Interviewer: What is the starting design, and how does it sit on its target, an ABC transporter ATPase from a Saprospiraceae bacterium?

Target: MKIEFDKLNQDARIWIYQNHEAIAEDKVGQIKQEIGEFVSSWSAHQRPLAAFGDVFHNRFVVLIVDETYNQASGCSIDASVTFVRSLEKRFDLQLFDRFTFSYEKDGQIHTVPKSEFAALYQAGEIDYNTLVFDNLIRTKADLLVSWQKPLGHSWLKRFVQSRG

Starting 90-residue minibinder: QTAFEIFREIMKKGSEEEQAEFLKALLEYLEEGDFKNFSPEDLMEMLEALQEFERKAYKKGSDELASLADRIFRAIMALIREIAEEEENQ

Backbone model:
């Protein structure tokens, strides 16, 4: 059951899948349509899930479930992963490489592999004040407040620390 | 023999049944929240191995193994976030 973003509870559960680069605008419209179809039929325990989905910044596939009325099940989560894998195949995306990291510089979002991210830090191209995306946030409330944060306040800082 | 050495051996050499049983036990352990036995360095190495394992399991059509690997990856990332937050508060 598709729900508007503004109507979801603040504790609504979130999943974020990041593409390795910006998604072409002509693909984004089609992907949003398919996400809308998926969340409209997405169910658990033989009942609809109150859900939302979108593409943010032409780069992030986002699914959100308001569990107030019906909780996601293991099978329903598996169905969402299968769906996101199908987007990956149909639109030639890479949504499951979790060692690619996004940061903002000069008003633009960049996504790079782990080794390049570390190299950018060592070269001084990014620093602890650089805004990064924390794709492991848990709730809708976190999406609004904590999704972007300084590198020094994020778990991503461990990928630029060279000393253990 | 460290827990991490056992993890690597099972991920490389274990049967699918052995791998599934190990991953289910690991997931339960991580969800119960005992973080003190893993160094951040070990956790990072586990993440790299899990991503490669998940990719291979997906390619083979082993959906259960791919799903277990994904769930454990997310659990370990949540643990790393907690460690980073605790360091901020000290």
């Amino acid at each position: 059951m598709k729900i508007e973003f503004d109507k979801l509870n603040q504790d609504a559960r979130i999943w974020i899948y990041q593409n390795h680069e910006a998604i072409a605008e002509d693909k984004v419209g089609q992907i949003k349509q398919e996400i809308g179809e998926f969340v409209s039929s997405w169910s658990a325990h033989q009942r609809p899930l109150a859900a939302f989905g979108d593409v943010f910044h032409n780069r992030f596939v986002v699914l959100i479930v308001d569990e107030t009325y019906n909780q996601a099940s293991g099978c329903s989560i598996d169905a969402s992963v299968t769906f996101v894998r199908s987007l990956e195949k149909r639109f030639d995306l890479q949504l499951f490489d979790r060692f690619t990291f996004s940061y903002e510089k000069d008003g633009q979002i960049h996504t790079v592999p782990k080794s390049e991210f570390a190299a950018l830090y060592q070269a001084g191209e990014i620093d602890y004040n650089t805004l990064v995306f924390d794709n492991l946030i848990r709730t809708k409330a976190d999406l609004l407040v904590s999704w972007q944060k300084p590198l020094g306040h994020s778990w991503l800082k461990r990928f630029v620390q060279s000393r253990g | 023999q460290t827990a991490f050495e056992i993890f690597r051996e099972i991920m490389k050499k274990g049967s699918e049944e052995e791998q599934a049983e190990f991953l289910k036990a690991l997931l339960e352990y991580l969800e119960e929240g005992d973080f003190k036995n893993f160094s951040p360095e070990d956790l990072m190495e586990m993440l790299e191995a899990l991503q490669e394992f998940e990719r291979k399991a997906y390619k083979k059509g082993s959906d259960e193994l791919a799903s277990l690997a994904d769930r454990i990856f997310r659990a370990i990332m949540a643990l790393i976030r907690e460690i980073a937050e605790e360091e901020e508060n000290q």

Designer: It docks through helices 3 and 4. Its M44, L47, F73 and M77 cover a hydrophobic surface formed by target F99, L136, W155 and F159, with salt bridges around it. Structures and outcomes alike are computed predictions, not measurements.

Interviewer: What does the first step, I80W, do?

Designer: Binder I80, on helix 4, only grazes target W155 and R158. The swap is predicted to boost binding, so this becomes the parent, the design we build on. Tryptophan rests against both residues and target F159, probably filling space isoleucine leaves open.

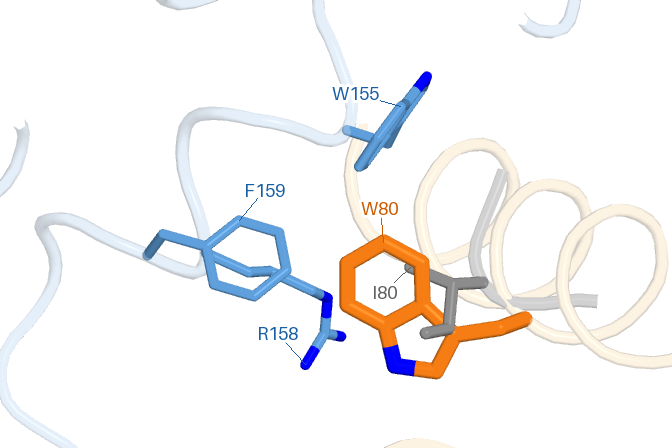
I80W, with the old side chain gray, the new one orange, and target W155, R158 and F159 blue. Each close-up shows one of several predicted models, with close polar atoms joined by dashes; the text goes by what most predictions agree on, which may be fewer bonds.

Interviewer: And W80N?

Designer: It replaces the ring lying against target W155, R158 and F159. Computed binding goes down sharply, and no reliable pose emerges. A small polar amide presumably cannot cover that aromatic patch.

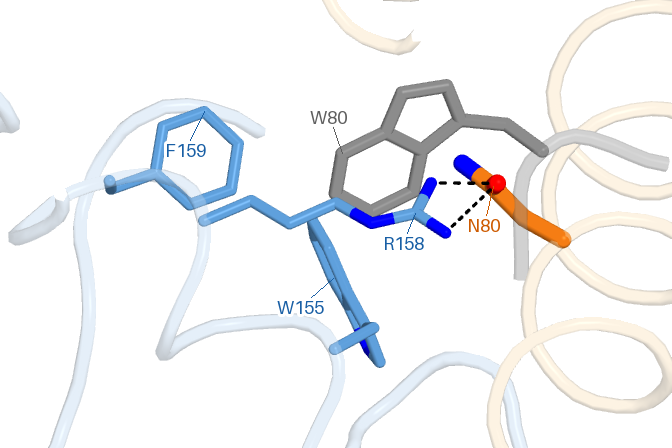
W80N with target W155, R158 and F159.

Interviewer: What about P40E, on helix 3?

Designer: The proline brushes target R158. This design is predicted to bind better and becomes the parent. Glutamate forms salt bridges with target R158 and R163, apparently outweighing contacts lost by binder E48 and Q51.

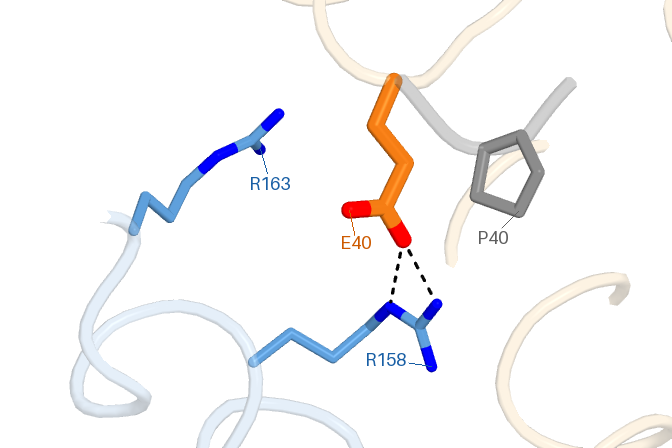
P40E with target R158 and R163.

Interviewer: How do D70Y, R74Q and R81Y fare together?

Designer: On helix 4, D70 pairs with target R98, R74 sits near that same positive charge, and R81 pairs with target D134. The combination is predicted to impair binding. Y70 lies against target Y17, V81 and R98, Q74 skims target W15, and Y81 hydrogen-bonds to target D134. The missing salt bridges may matter, as may binder W80 losing its aromatic contacts.

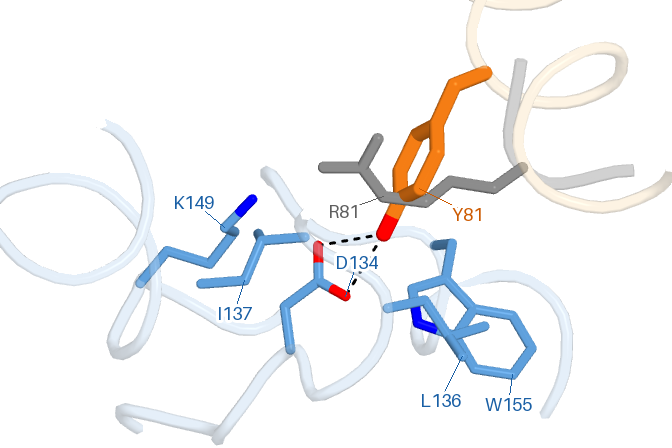
R81Y with target D134, L136, I137, K149 and W155.

Interviewer: And S67G, R71K and E88R?

Designer: Along helix 4, S67 hydrogen-bonds to target D78, R71 engages target G74, I77 and D78, and E88 pairs with target K157. This version is predicted to bind far worse. Of those contacts, only the salt bridge from position 71 to target D78 survives. Glycine may also loosen the helix, but this step cannot apportion blame.

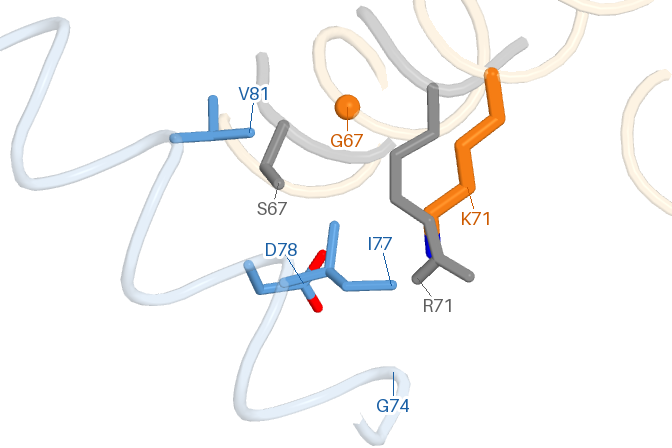
R71K and S67G with target G74, I77, D78 and V81.

Interviewer: What does E88Q do?

Designer: The glutamate pairs with target K157. Computed binding holds about steady, and the parent stays. Glutamine merely skims target G152, H153 and K157, so that salt bridge seems dispensable.

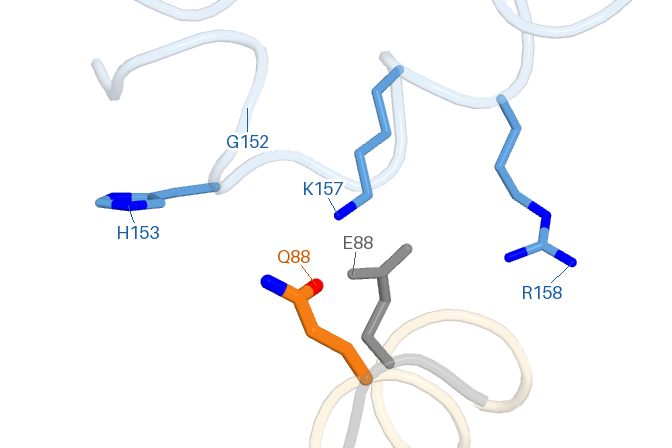
E88Q with target G152, H153, K157 and R158.

Interviewer: How about A78K, on helix 4?

Designer: Alanine scarcely reaches target L136 and R138. Predicted binding is essentially unchanged, so the swap is left behind. Lysine settles against target L136, apparently adding little.

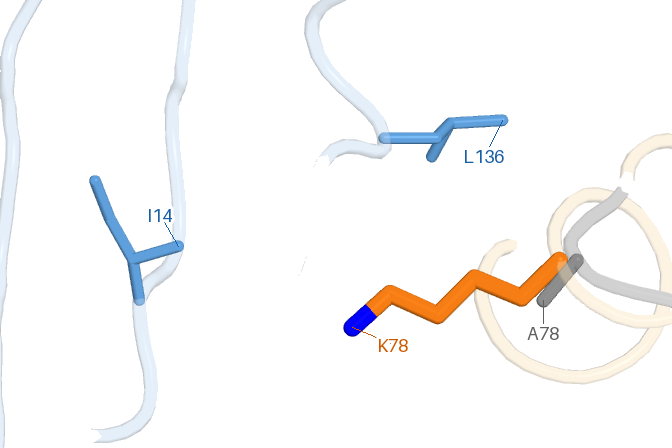
A78K with target I14 and L136.

Interviewer: What happens with R74N?

Designer: Binder R74 lies near the like charge of target R98. The swap is predicted to diminish binding. Asparagine makes no lasting contact, suggesting that removing the charge is not enough when a short polar group replaces it.

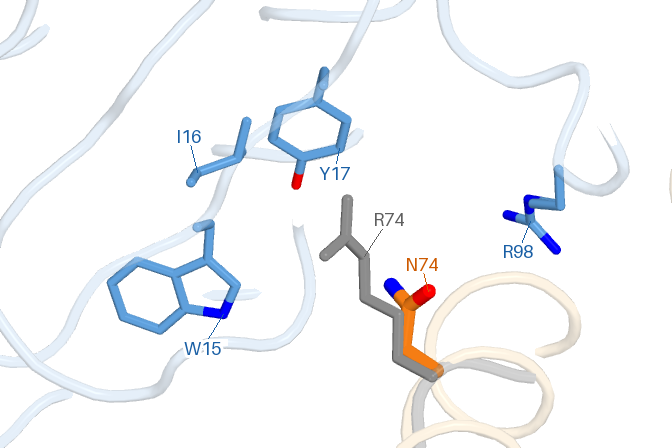
R74N with target W15, I16, Y17 and R98.

Interviewer: Suppose D70K, W80F and E88Y come together?

Designer: Binder D70 and E88 pair with target R98 and K157 respectively, while W80 covers target W155 and F159. Computed binding goes down steeply, with no dependable pose to inspect. Lysine facing target R98 and a smaller ring at binder position 80 are both plausible causes.

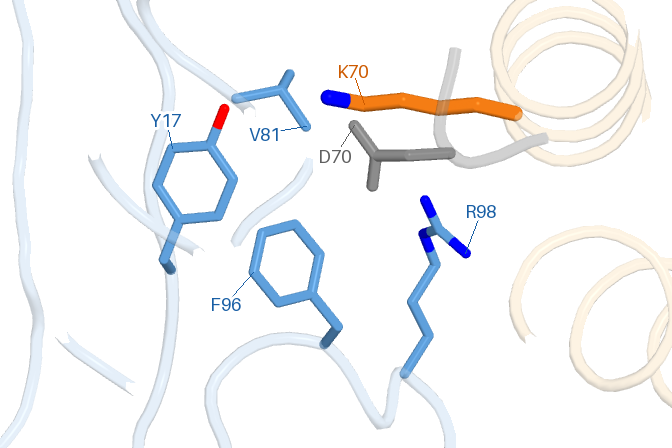
D70K with target Y17, V81, F96 and R98.

Interviewer: And E88R by itself?

Designer: Again the glutamate starts paired with target K157. The design is predicted to bind worse. Arginine only brushes target H153 and K157. Since neutral glutamine is tolerated, charge repulsion is a likelier cause than the missing salt bridge.

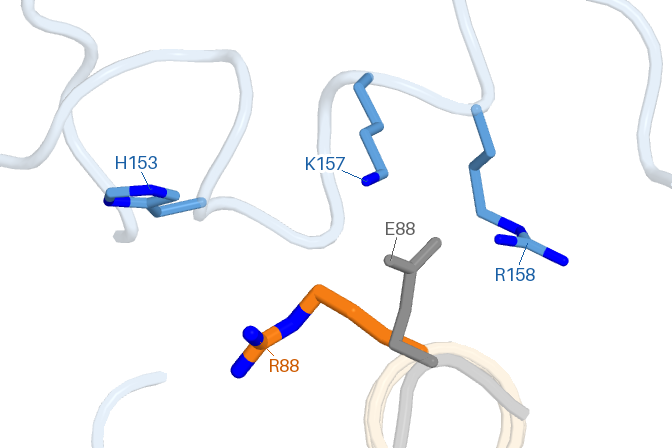
E88R with target H153, K157 and R158.

Interviewer: What about E87M, next door?

Designer: Binder E87 forms a salt bridge with target R158. Computed binding hardly moves, and the parent stays. Methionine grazes that arginine, so this pairing also looks optional.

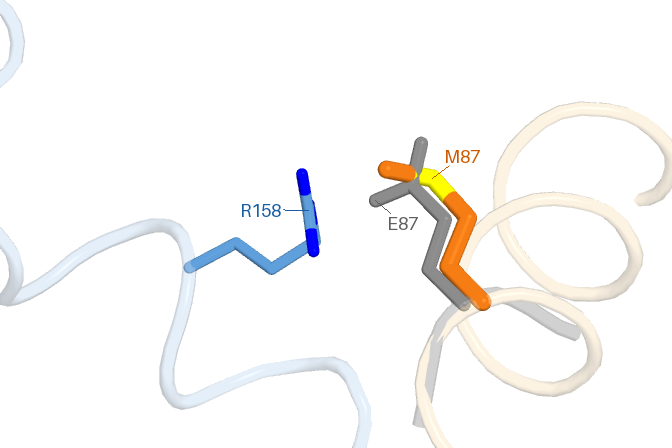
E87M with target R158.

Interviewer: How does a step with E40W, M44S and E82Q go?

Designer: Binder E40 pairs with target R158 and R163, M44 rests on target F99 and K114, and E82 pairs with target R138. It is predicted to bind about equally well, and is not kept. W40 lies against target R158 and F159, S44 loses contact, and Q82 only skims target R138. Gains and losses may cancel.

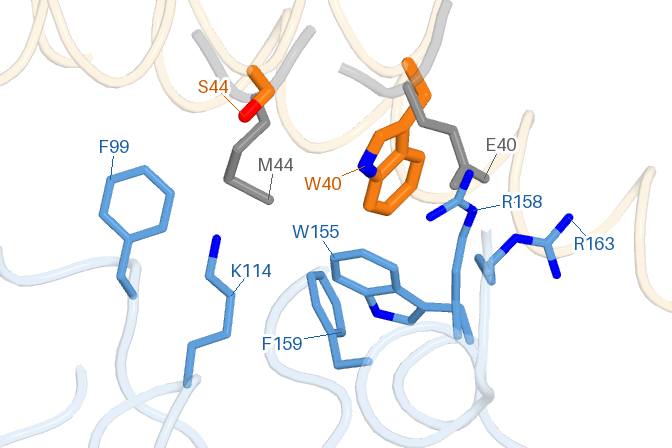
E40W and M44S with target F99, K114, W155, R158, F159 and R163.

Interviewer: And M44L, E54Q and E87K?

Designer: On helix 3, M44 touches target F99 and K114 and E54 pairs with target R85; on helix 4, E87 pairs with target R158. Together the swaps are predicted to impair binding. Leucine keeps methionine's contacts, but both salt bridges vanish, making the charge changes the likelier cause.

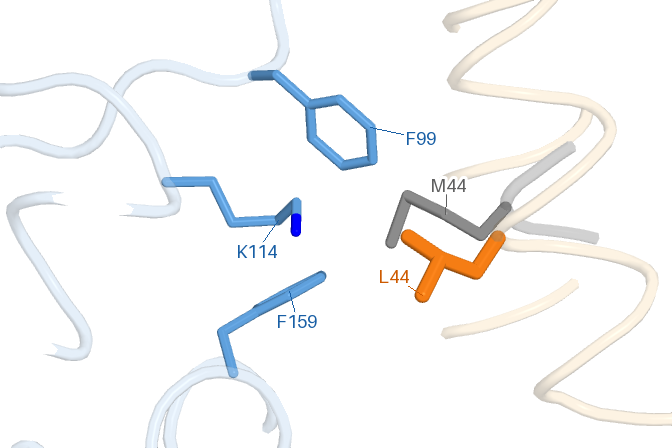
M44L with target F99, K114 and F159.

Interviewer: What does E82K do?

Designer: This helix 4 glutamate pairs with target R138. Predicted binding stays about level, leaving the parent in place. Lysine finds no steady partner, and the contacts do not explain why the reversal is tolerated.

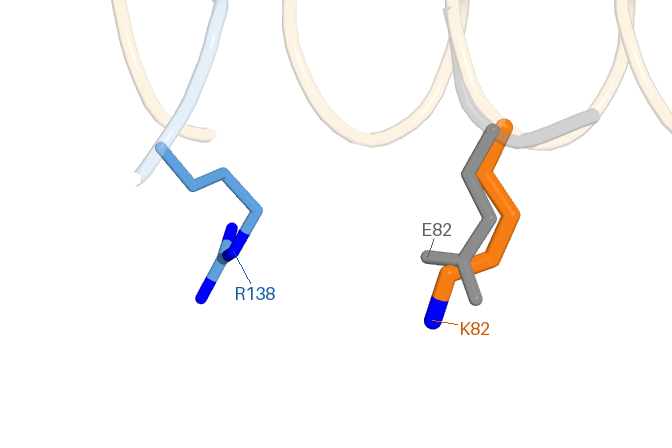
E82K with target R138.

Interviewer: What of R71Q, A78R and R81K?

Designer: Binder R71 engages target G74, I77 and D78, and A78 grazes target L136 and R138. Binder R81 pairs with target D134 but sits near positive target R138 and K149. The trio is predicted to improve binding and becomes the parent. Q71 still touches target I77, and K81 holds target D134 and W155 without those like-charge neighbors, although binder R78 now approaches target R138. Binder M77 and W80 also reach target F99. Better packing may contribute, but no swap earns the credit alone.

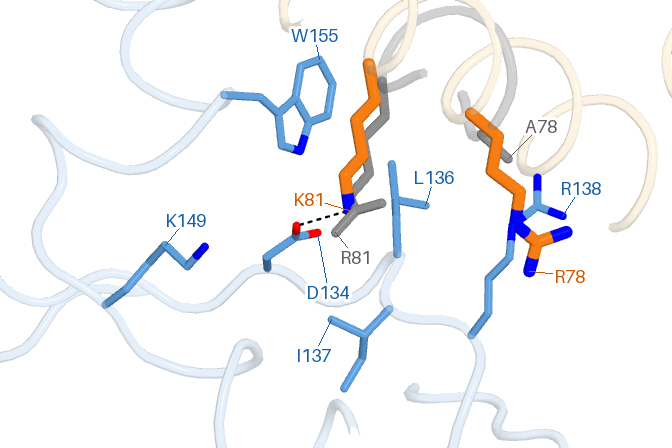
R81K and A78R with target D134, L136, I137, R138, K149 and W155.

Interviewer: And R74V?

Designer: In this parent, R74 lies against target W15 and Y17 and hydrogen-bonds to the backbone of target I16. Computed binding goes up, and the swap is kept. Valine nestles against target R98, and binder Q51 gains a hydrogen bond to target D97, though some other contacts lapse. Valine probably helps by removing the charge while offering nonpolar packing that asparagine lacks, although those swaps have different parents.

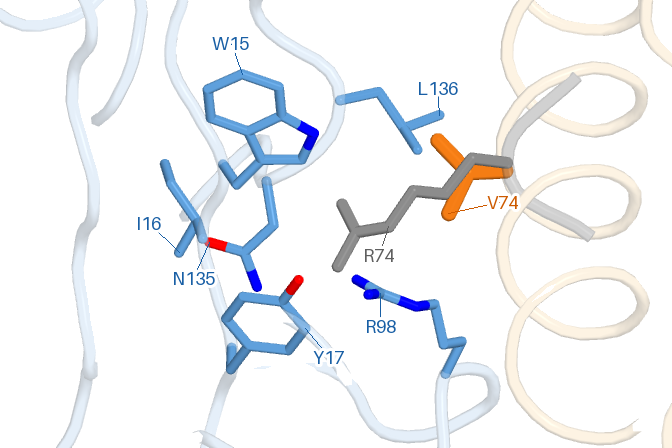
R74V with target W15, I16, Y17, R98, N135 and L136.

Interviewer: What about R55K, on helix 3?

Designer: The arginine has no lasting target contact. Computed binding is about the same, so the parent stands. Lysine makes none either, presumably because this position lies outside the interface.

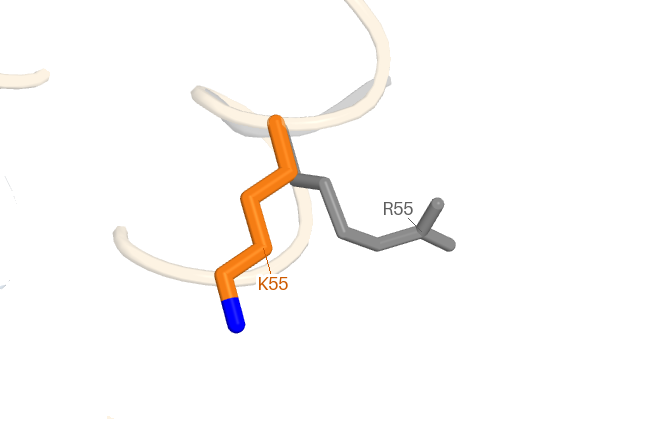
R55K, with no target residue close enough to draw.

Interviewer: Which design comes out best overall?

Designer: The one carrying P40E, R71Q, R74V, A78R, I80W and R81K. It has a confidently modelled interface and is predicted to bind far better than the start.

Its sequence: QTAFEIFREIMKKGSEEEQAEFLKALLEYLEEGDFKNFSEEDLMEMLEALQEFERKAYKKGSDELASLADQIFVAIMRLWKEIAEEEENQ

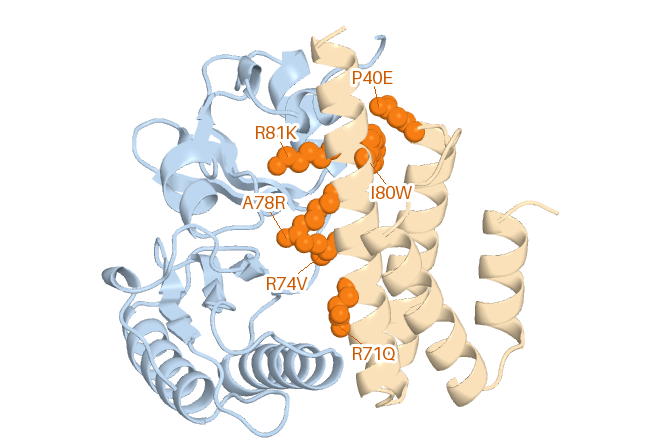
The final complex, with the target pale blue, the binder pale orange, and side chains that differ from the start as orange spheres.

Interviewer: So what does this target want from a binder?

Designer: The predictions favor a hydrophobic center: tryptophan at binder position 80 against target W155 and F159, and nonpolar side chains at binder positions 44, 47, 73 and 77 around target F99. Beside target R98, they favor a small nonpolar residue at binder position 74.

Around that center, they favor acids at binder positions 40, 54 and 70, facing target R158, R85 and R98, and lysine at 81, facing target D134. Binder S67 and Q71 supply hydrogen bonds to target D78. Among these polar positions, only 40 has the support of a single swap.

The binder's salt bridges at 82, 87 and 88 each look expendable. The predictions argue against asparagine at 80 or 74, arginine at 88, and stripping several polar contacts at once.